# Side-chain changes in a minibinder against restriction endonuclease subunit S

The target was a bacterial restriction endonuclease subunit S.

Target sequence: MRLGDVCTKISSGATPKGGKEAYKPFGIPLIRSQNVLDWSFTGNGLAFIDEVQAAALANVEVEPHDILLNITGDSVARACMVPGWCTPARVNQHVFIVRPGSDLDPTFLLCFLQSSKPLLLKLASSGATRNALTKGMIEDLEVELPDIETQRAIASLIGQIQQKIILNQQINDYLAA

Starting binder: DMSMEDAAMLIAIILLIIAAFASASRGGGDDEEASEEYKEPLRLLFKFLMQRVKEEEEEKEKQ

Structure prediction before any mutation:
């Protein structure tokens, strides 16, 4: 089935007027491609906007369990789930919100996008504008969708392994410091 | 429901993940390299699990 048929939202946002100089020291997070790593989210360099700026981006409000996907530049095809502490938020033009519908487990969606990364990189390199993924490319991805309990079982296994990898790396970084 | 061949493939994938994890722990220091070592086995694991689901669905349709 098409990924677009099992997601309720696939869209990117915009950079507020004034660019980087319009960012605030605190407020509503504005997620950019630098915050989206493979499997993980980083708050390093997280931008903030005020409520007026956020109202102009209301159509790209990030909600809990949303999957974030980088769609342009050197980080294209990196994907992670937004952390709960970083919601509600907004995204700029370089990040898609990919929101699963009720038949698609959010963690399974992340596993699917990560497993599709070689294909996504190939798609990004093949268009008129290189290193760019379009909404249509993401909507047209073919996904086999087992029942929700099977999705959750697969996602739980892979997610636990990935979380142990992240934790081990954090411990090694701490010890090396 | 898992055949011996499927079980051997799953064990091989898990051993690759364990080996990458052990290598990162002993080597220390390079986060990007360790992250890349684990990503391919995870992709293989997801594809293996999805193939198992597809085979189970096909077997149920024949019954």
């Amino acid at each position: 089935m098409r990924l677009g048929d099992v997601c309720t939202k696939i869209s990117s946002g915009a950079t507020p007027k004034g660019g980087k100089e319009a960012y605030k020291p605190f407020g509503i997070p504005l997620i950019r491609s630098q915050n989206v790593l493979d499997w993980s989210f980083t708050g390093n360099g997280l931008a903030f906007i005020d409520e007026v700026q956020a109202a102009a981006l209301a159509n790209v409000e990030v909600e809990p369990h949303d999957i974030l996907l980088n769609i342009t530049g050197d980080s294209v095809a990196r994907a992670c789930m937004v952390p709960g502490w970083c919601t509600p938020a907004r995204v700029n033009q370089h990040v898609f919100i990919v929101r699963p519908g009720s038949d698609l487990d959010p963690t399974f969606l992340l596993c699917f996008l990560q497993s599709s990364k070689p294909l996504l990189l190939k798609l990004a390199s093949s268009g008129a504008t290189r290193n760019a993924l379009t909404k249509g490319m993401i909507e047209d991805l073919e996904v086999e969708l087992p029942d929700i309990e099977t999705q959750r079982a697969i996602a739980s296994l892979i997610g636990q392994i990935q979380q142990k990898i992240i934790l081990n790396q954090q411990i090694n970084d701490y010890l090396a410091a | 429901d898992m055949s011996m061949e499927d079980a051997a493939m799953l064990i091989a994938i898990i051993l690759l993940i364990i080996a990458a994890f052990a290598s990162a722990s002993r080597g220390g220091g390079d986060d990007e390299e360790a992250s890349e070592e684990y990503k391919e086995p995870l992709r293989l694991l997801f594809k293996f699990l999805m193939q198992r689901v597809k085979e189970e669905e096909e077997e149920k349709e024949k019954q």

All structures and binding effects here were computed, and none was measured.

## F21W and M50Q

Binder F21, in helix 1, rested against target N168, and M50, in helix 3, against target F108 and E144. Set against the starting design, the first incumbent, the F21W/M50Q mutant was predicted to bind worse. It could not be placed reliably. Tryptophan's bulk or a polar glutamine beside F108 may have been responsible.

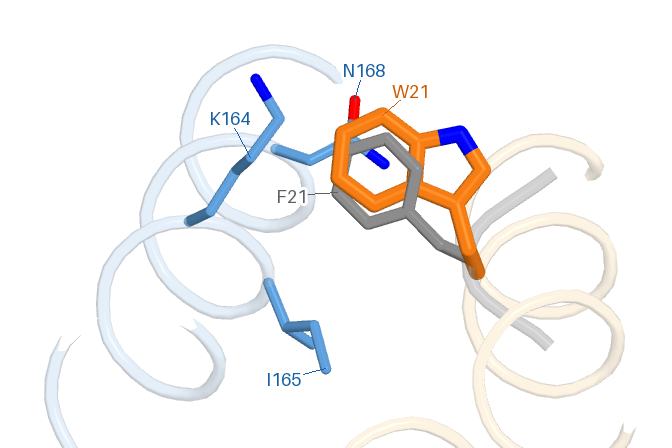
F21W near target K164, I165 and N168, with the old side chain gray, the new one orange and target residues blue. Dashes in these pictures mark polar contacts in a single prediction; the description keeps to bonds found in a majority of the models.

## A24T and L49W

The backbone of binder A24 hydrogen-bonded to target N172, while L49, in helix 3, leaned on target I154. The A24T/L49W mutant showed reduced predicted binding. Its position was uncertain, but threonine suits helices poorly, and tryptophan may have crowded I154.

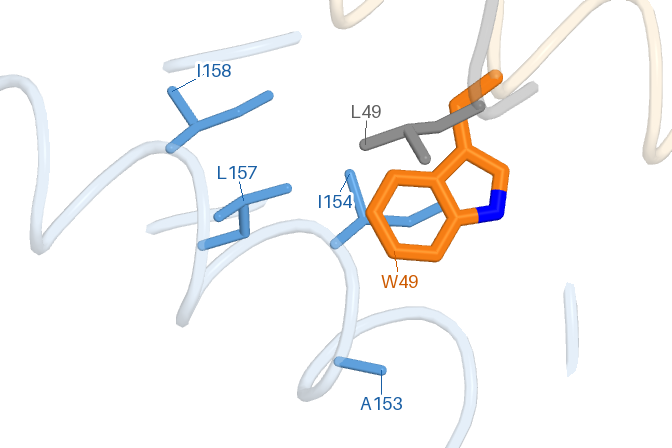
L49W beside target A153, I154, L157 and I158.

## V53S

Binder V53, late in helix 3, sat against target P146 and T150. Predicted binding for V53S seemed level with the incumbent's, so valine stayed. Serine only grazed those residues, suggesting that this hydrophobic contact contributed little.

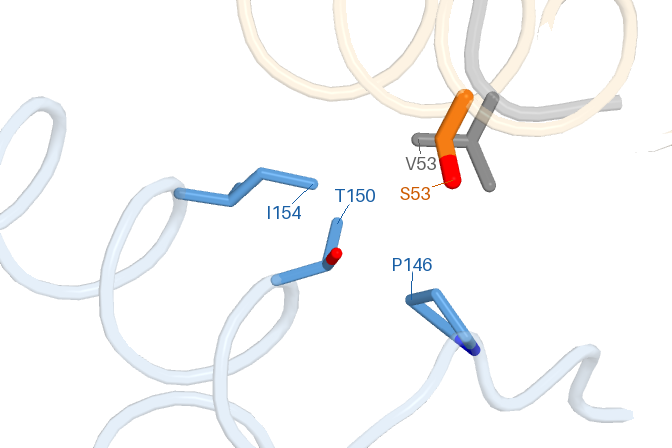
V53S near target P146, T150 and I154.

## L45F and L49I

In binder helix 3, L45 brushed target I158 and I161, and L49 met target I154. With L45F and L49I applied, binding was expected to weaken. No dependable pose emerged. An added ring and a β-branched neighbor may have fitted this aliphatic surface poorly.

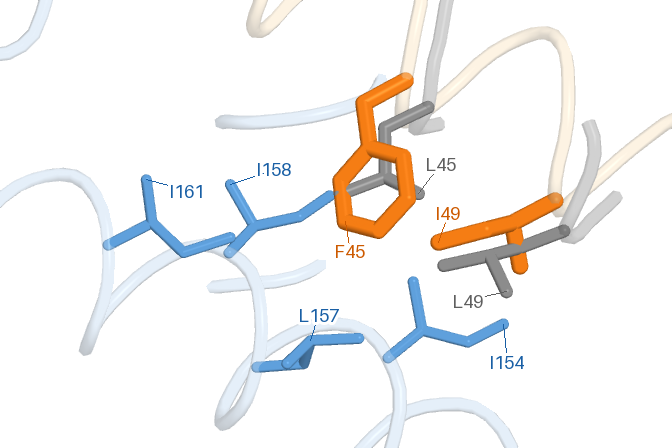
L45F and L49I facing target I154, L157, I158 and I161.

## K47L and L49I

Binder K47 only just reached target S115, and L49 lay against target I154. Modeled together, K47L and L49I appeared to leave binding about the same, and neither was kept. The pose was unreliable, but the tie hinted that isoleucine was tolerable at 49 and that L45F had caused the previous loss.

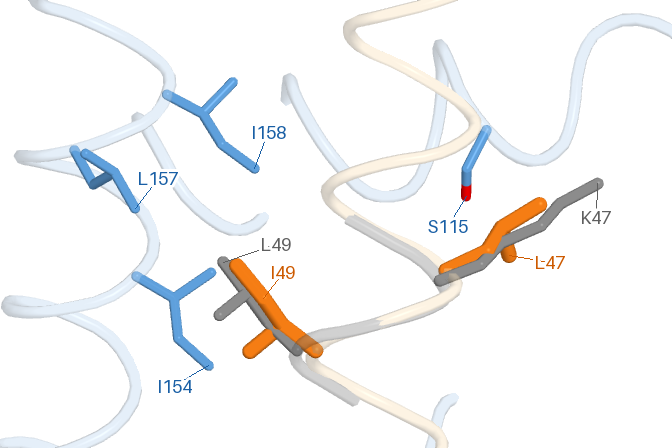
L49I and K47L with target S115, I154, L157 and I158.

## A24T and F46I

Binder A24 made its backbone hydrogen bond to target N172, while F46, in helix 3, nestled among target F108, C111, F112, S115, I154 and I158. The A24T/F46I mutant's predicted binding was inferior to the incumbent's. It had no trustworthy pose. Isoleucine might underfill that largely hydrophobic pocket, although A24T had now appeared in both of its mutants' losses and remained a suspect.

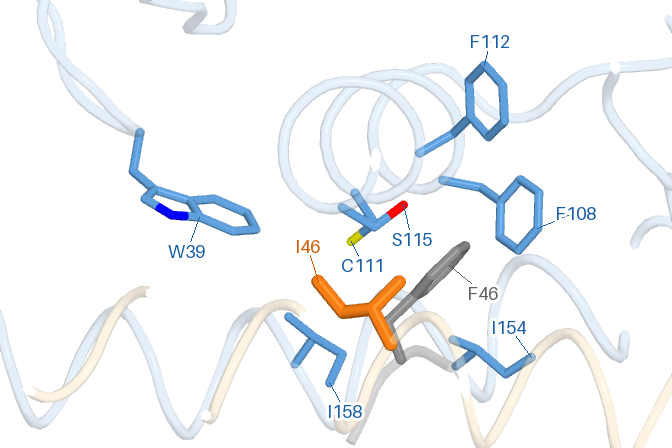
F46I amid target W39, F108, C111, F112, S115, I154 and I158.

## K39F

Binder K39, early in helix 3, lay against target D38 and formed a salt bridge with it. K39F showed improved predicted binding and became the incumbent.

The phenylalanine contacted target D38 and W39. Elsewhere, binder E32 and E36 gained salt bridges to target R78 and K117, and binder Y38 reached target Q169. Covering the target's tryptophan with a ring, together with these additions, probably outweighed the lost ion pair.

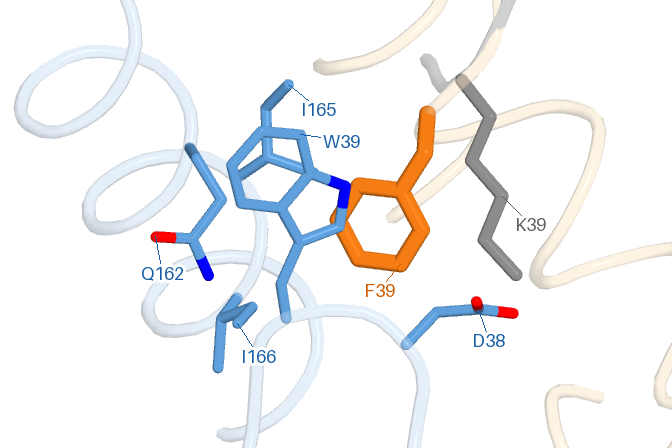
K39F near target D38, W39, Q162, I165 and I166.

## I17Y and K54R

Binder I17, in helix 1, touched target I161, and K54 formed a salt bridge with target E144. Computed binding for I17Y/K54R looked level with the incumbent's, and the pair was dropped.

Arginine preserved the bridge, but tyrosine found no lasting partner. As the binder shifted, its F39 gained target Q114, K117 and P118, while its A24–N172 hydrogen bond and E32–R78 bridge to the target disappeared. The gains and losses may have canceled.

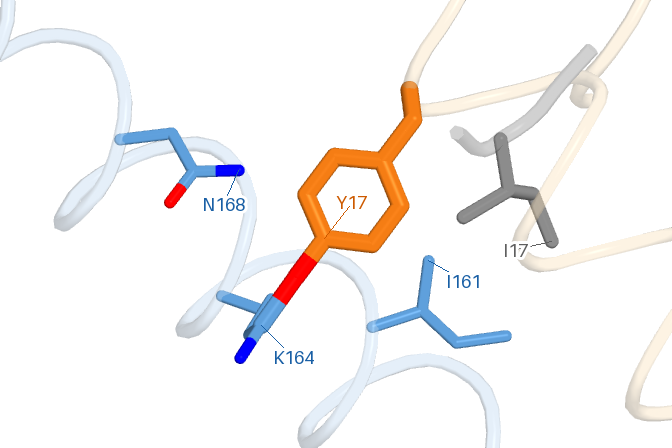
I17Y near target I161, K164 and N168.

## F21I and F39Y

Binder F21 now lay against target K164 and I165, and F39 against target D38 and W39. With F21I and F39Y, binding was expected to stay much as it was, and the incumbent stood.

Isoleucine retained only I165, while tyrosine kept the old ring's partners and added I165. Binder L49 lost target I158. Tyrosine's extra reach may have offset the smaller residue at 21.

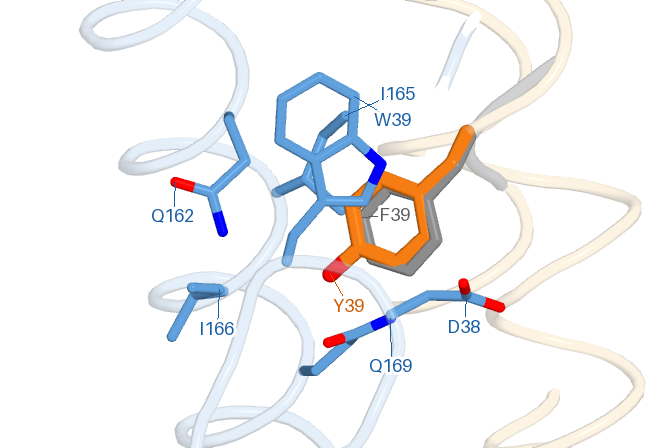
F39Y near target D38, W39, Q162, I165, I166 and Q169.

## I17Y and V53A

Binder I17 rested on target I161, and V53 on target T150. In the model, I17Y with V53A appeared to enhance binding, and both changes were carried forward.

The pose moved, and this time Y17 lay against target K164 and I165, while A53 skimmed target T150 and I154. Binder Y38 gained hydrogen bonds to target W39 and Q162, though the links to target N172 and R78 were again lost. A smaller residue at 53 perhaps let the tyrosine settle, but neither change was tested alone.

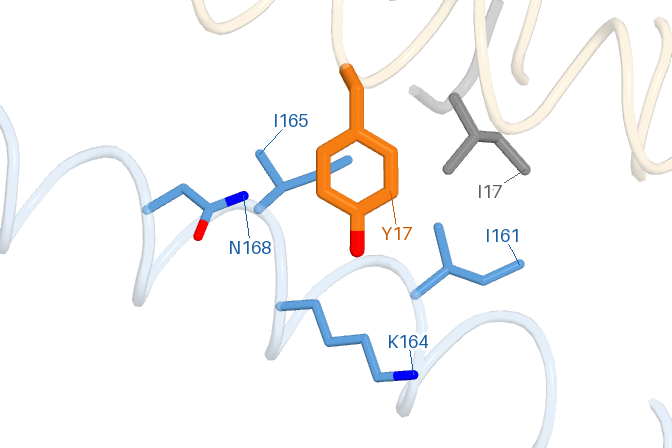
I17Y with target I161, K164, I165 and N168.

## G29Y and S35W

Binder G29, in the loop after helix 1, had no persistent target contact, and S35, in helix 2, brushed target K117 and L121. The G29Y/S35W mutant's predicted binding was far superior, making it the incumbent.

Y29 settled against target L37 and S40, and W35 against target W39. The binder repositioned, with its Y17 now hydrogen-bonding to target Q162, its I18 meeting I165 and its F21 meeting Q162. The large rings probably buried a target loop that glycine and serine could not cover, though their separate contributions were unknown.

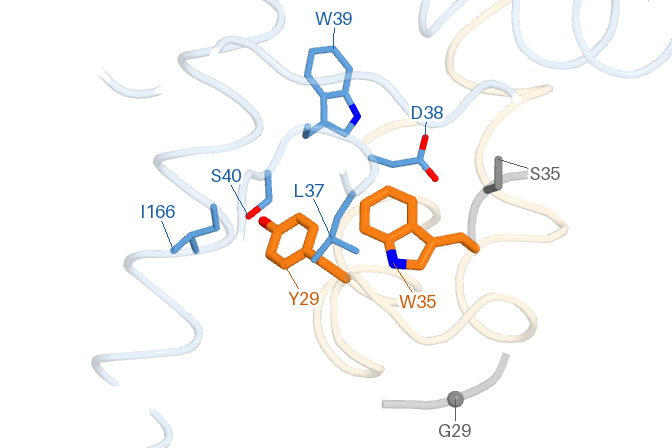
G29Y and S35W near target L37, D38, W39, S40 and I166, with the old binder laid onto the new pose.

## E32P and L49Y

Binder E32, in helix 2, lightly touched target D74 and R78, while L49 now fitted against target I154, L157 and I158. E32P/L49Y showed sharply reduced predicted binding. The model found no convincing placement. Proline could have disturbed helix 2, and tyrosine could have overfilled the leucine's site.

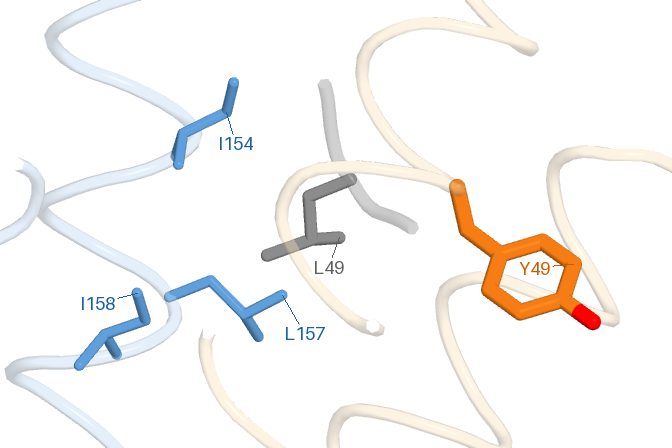
L49Y beside target I154, L157 and I158, with the mutant laid onto the earlier design's pose.

## A24L and R43G

Binder A24 no longer held any steady target contact, and R43, in helix 3, only grazed target S115. Predicted binding for A24L/R43G seemed far below the incumbent's. No reliable pose was obtained, and the sparse original contacts did not explain the loss. Glycine may have loosened the helix.

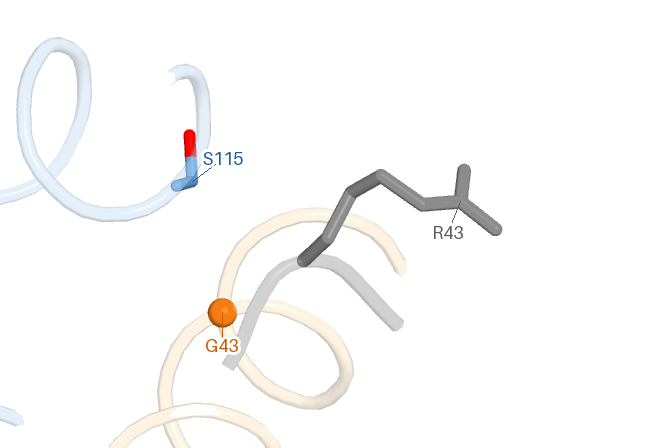
R43G near target S115.

## F39L and L49F

Binder F39 now spanned target D38, Q114, K117 and P118, and L49 sat among target I154, L157 and I158. With F39L and L49F, binding was expected to weaken greatly. The binder's placement was doubtful. Removing a useful ring at 39 and forcing one in at 49 were both plausible causes.

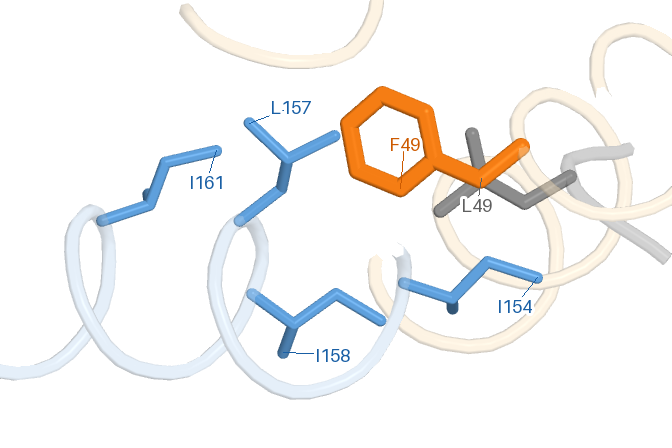
L49F facing target I154, L157, I158 and I161.

## L16A and F21I

In binder helix 1, L16 had no stable target partner, while F21 covered target Q162, I165 and I166. Modeling L16A with F21I indicated severely impaired binding.

A16 likewise made no steady contact, and I21 lost I166. Binder A22 and S25 lost hydrogen bonds to target Q169, and binder Y29 left target L37, although binder Y17 and L45 gained target I158. Since F21I had been tolerated alongside F39Y, either the newer pose depended more on the ring or L16 had supported the binder's own fold.

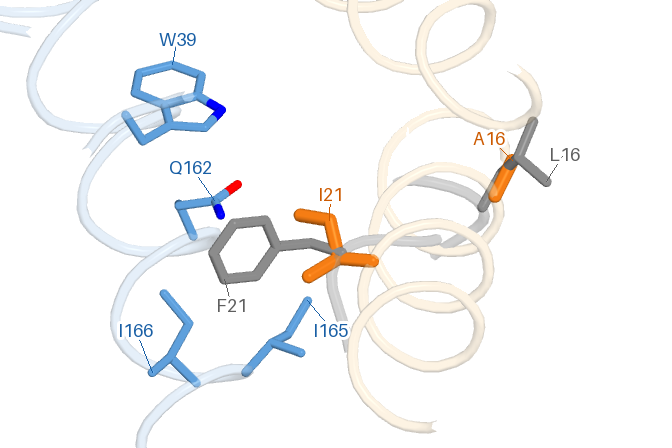
F21I and L16A, with target W39, Q162, I165 and I166.

## L49Y

Binder L49 occupied the patch formed by target I154, L157 and I158. Compared with the incumbent, L49Y alone was predicted to bind far worse. It gave no credible pose, but showed that tyrosine could cause such a loss without E32P. Every mutant with an aromatic residue here had fared poorly, which suggested limited room.

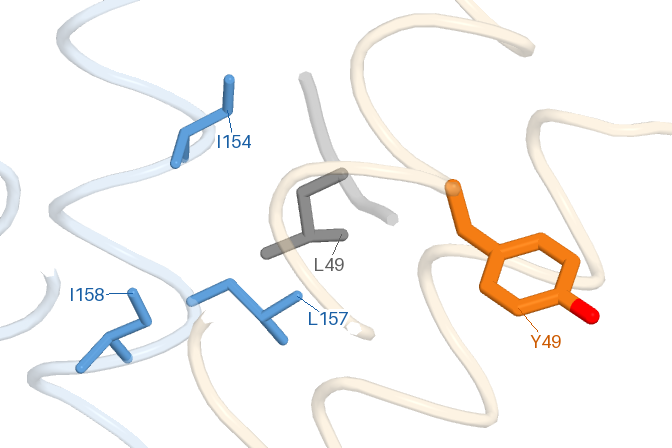
L49Y beside target I154, L157 and I158, with the mutant laid onto the earlier design's pose.

## R43G

Binder R43 made only glancing contact with target S115. On its own, R43G showed greatly reduced predicted binding.

Glycine still grazed S115, but the pose shifted. Binder Y17 and F21 lost target Q162, and F21 also lost I165, despite new contacts for binder Y29, W35 and F39. The local contact did not account for this. More likely, glycine destabilized the helix carrying F39, F46 and L49.

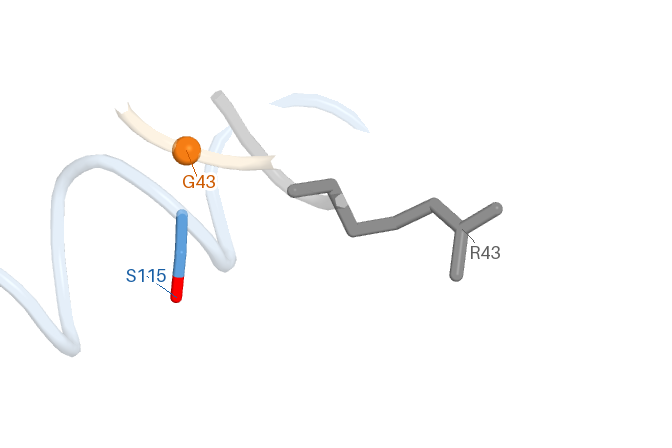
R43G next to target S115.

## The best design and what this target wants

The best design carried I17Y, G29Y, S35W, K39F and V53A. It was predicted to bind far better than the start, with a confidently modeled interface.

Final binder: DMSMEDAAMLIAIILLYIAAFASASRGGYDDEEAWEEYFEPLRLLFKFLMQRAKEEEEEKEKQ

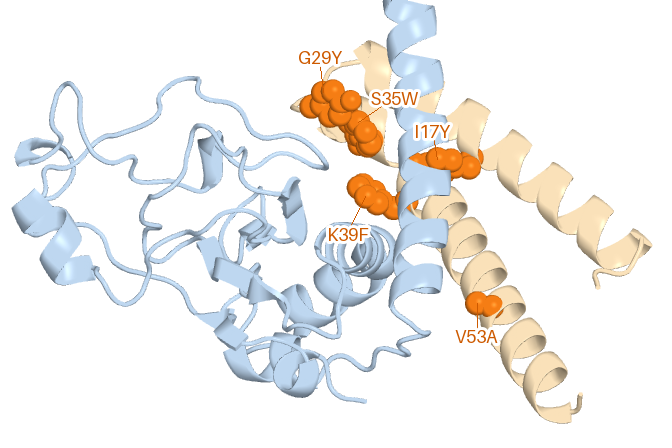
The final complex, with the target pale blue, the binder pale orange and side chains that differ from the start as orange spheres.

The predictions favored a hydrophobic face on binder helix 3. F46 filled the pocket around target F108, C111 and F112, M50 lay against F108, E144 and P146, and L49 supplied a compact aliphatic side chain for I154, L157 and I158. Small residues were acceptable at binder position 53.

They also favored aromatic rings around the target's L37–S40 loop, at binder positions 29, 35 and 39, with binder Y38 hydrogen-bonding to target W39. Only the gain at 39 was isolated. In helix 1, binder Y17, I18 and F21 covered the target's I161–I166 stretch, supported by hydrogen bonds to target Q162 and Q169.

The clearest things to avoid were tyrosine at binder position 49, probably other rings there too, and glycine at 43. Shrinking F46, or trimming L16 and F21 together, also looked risky, although that evidence came only from paired changes.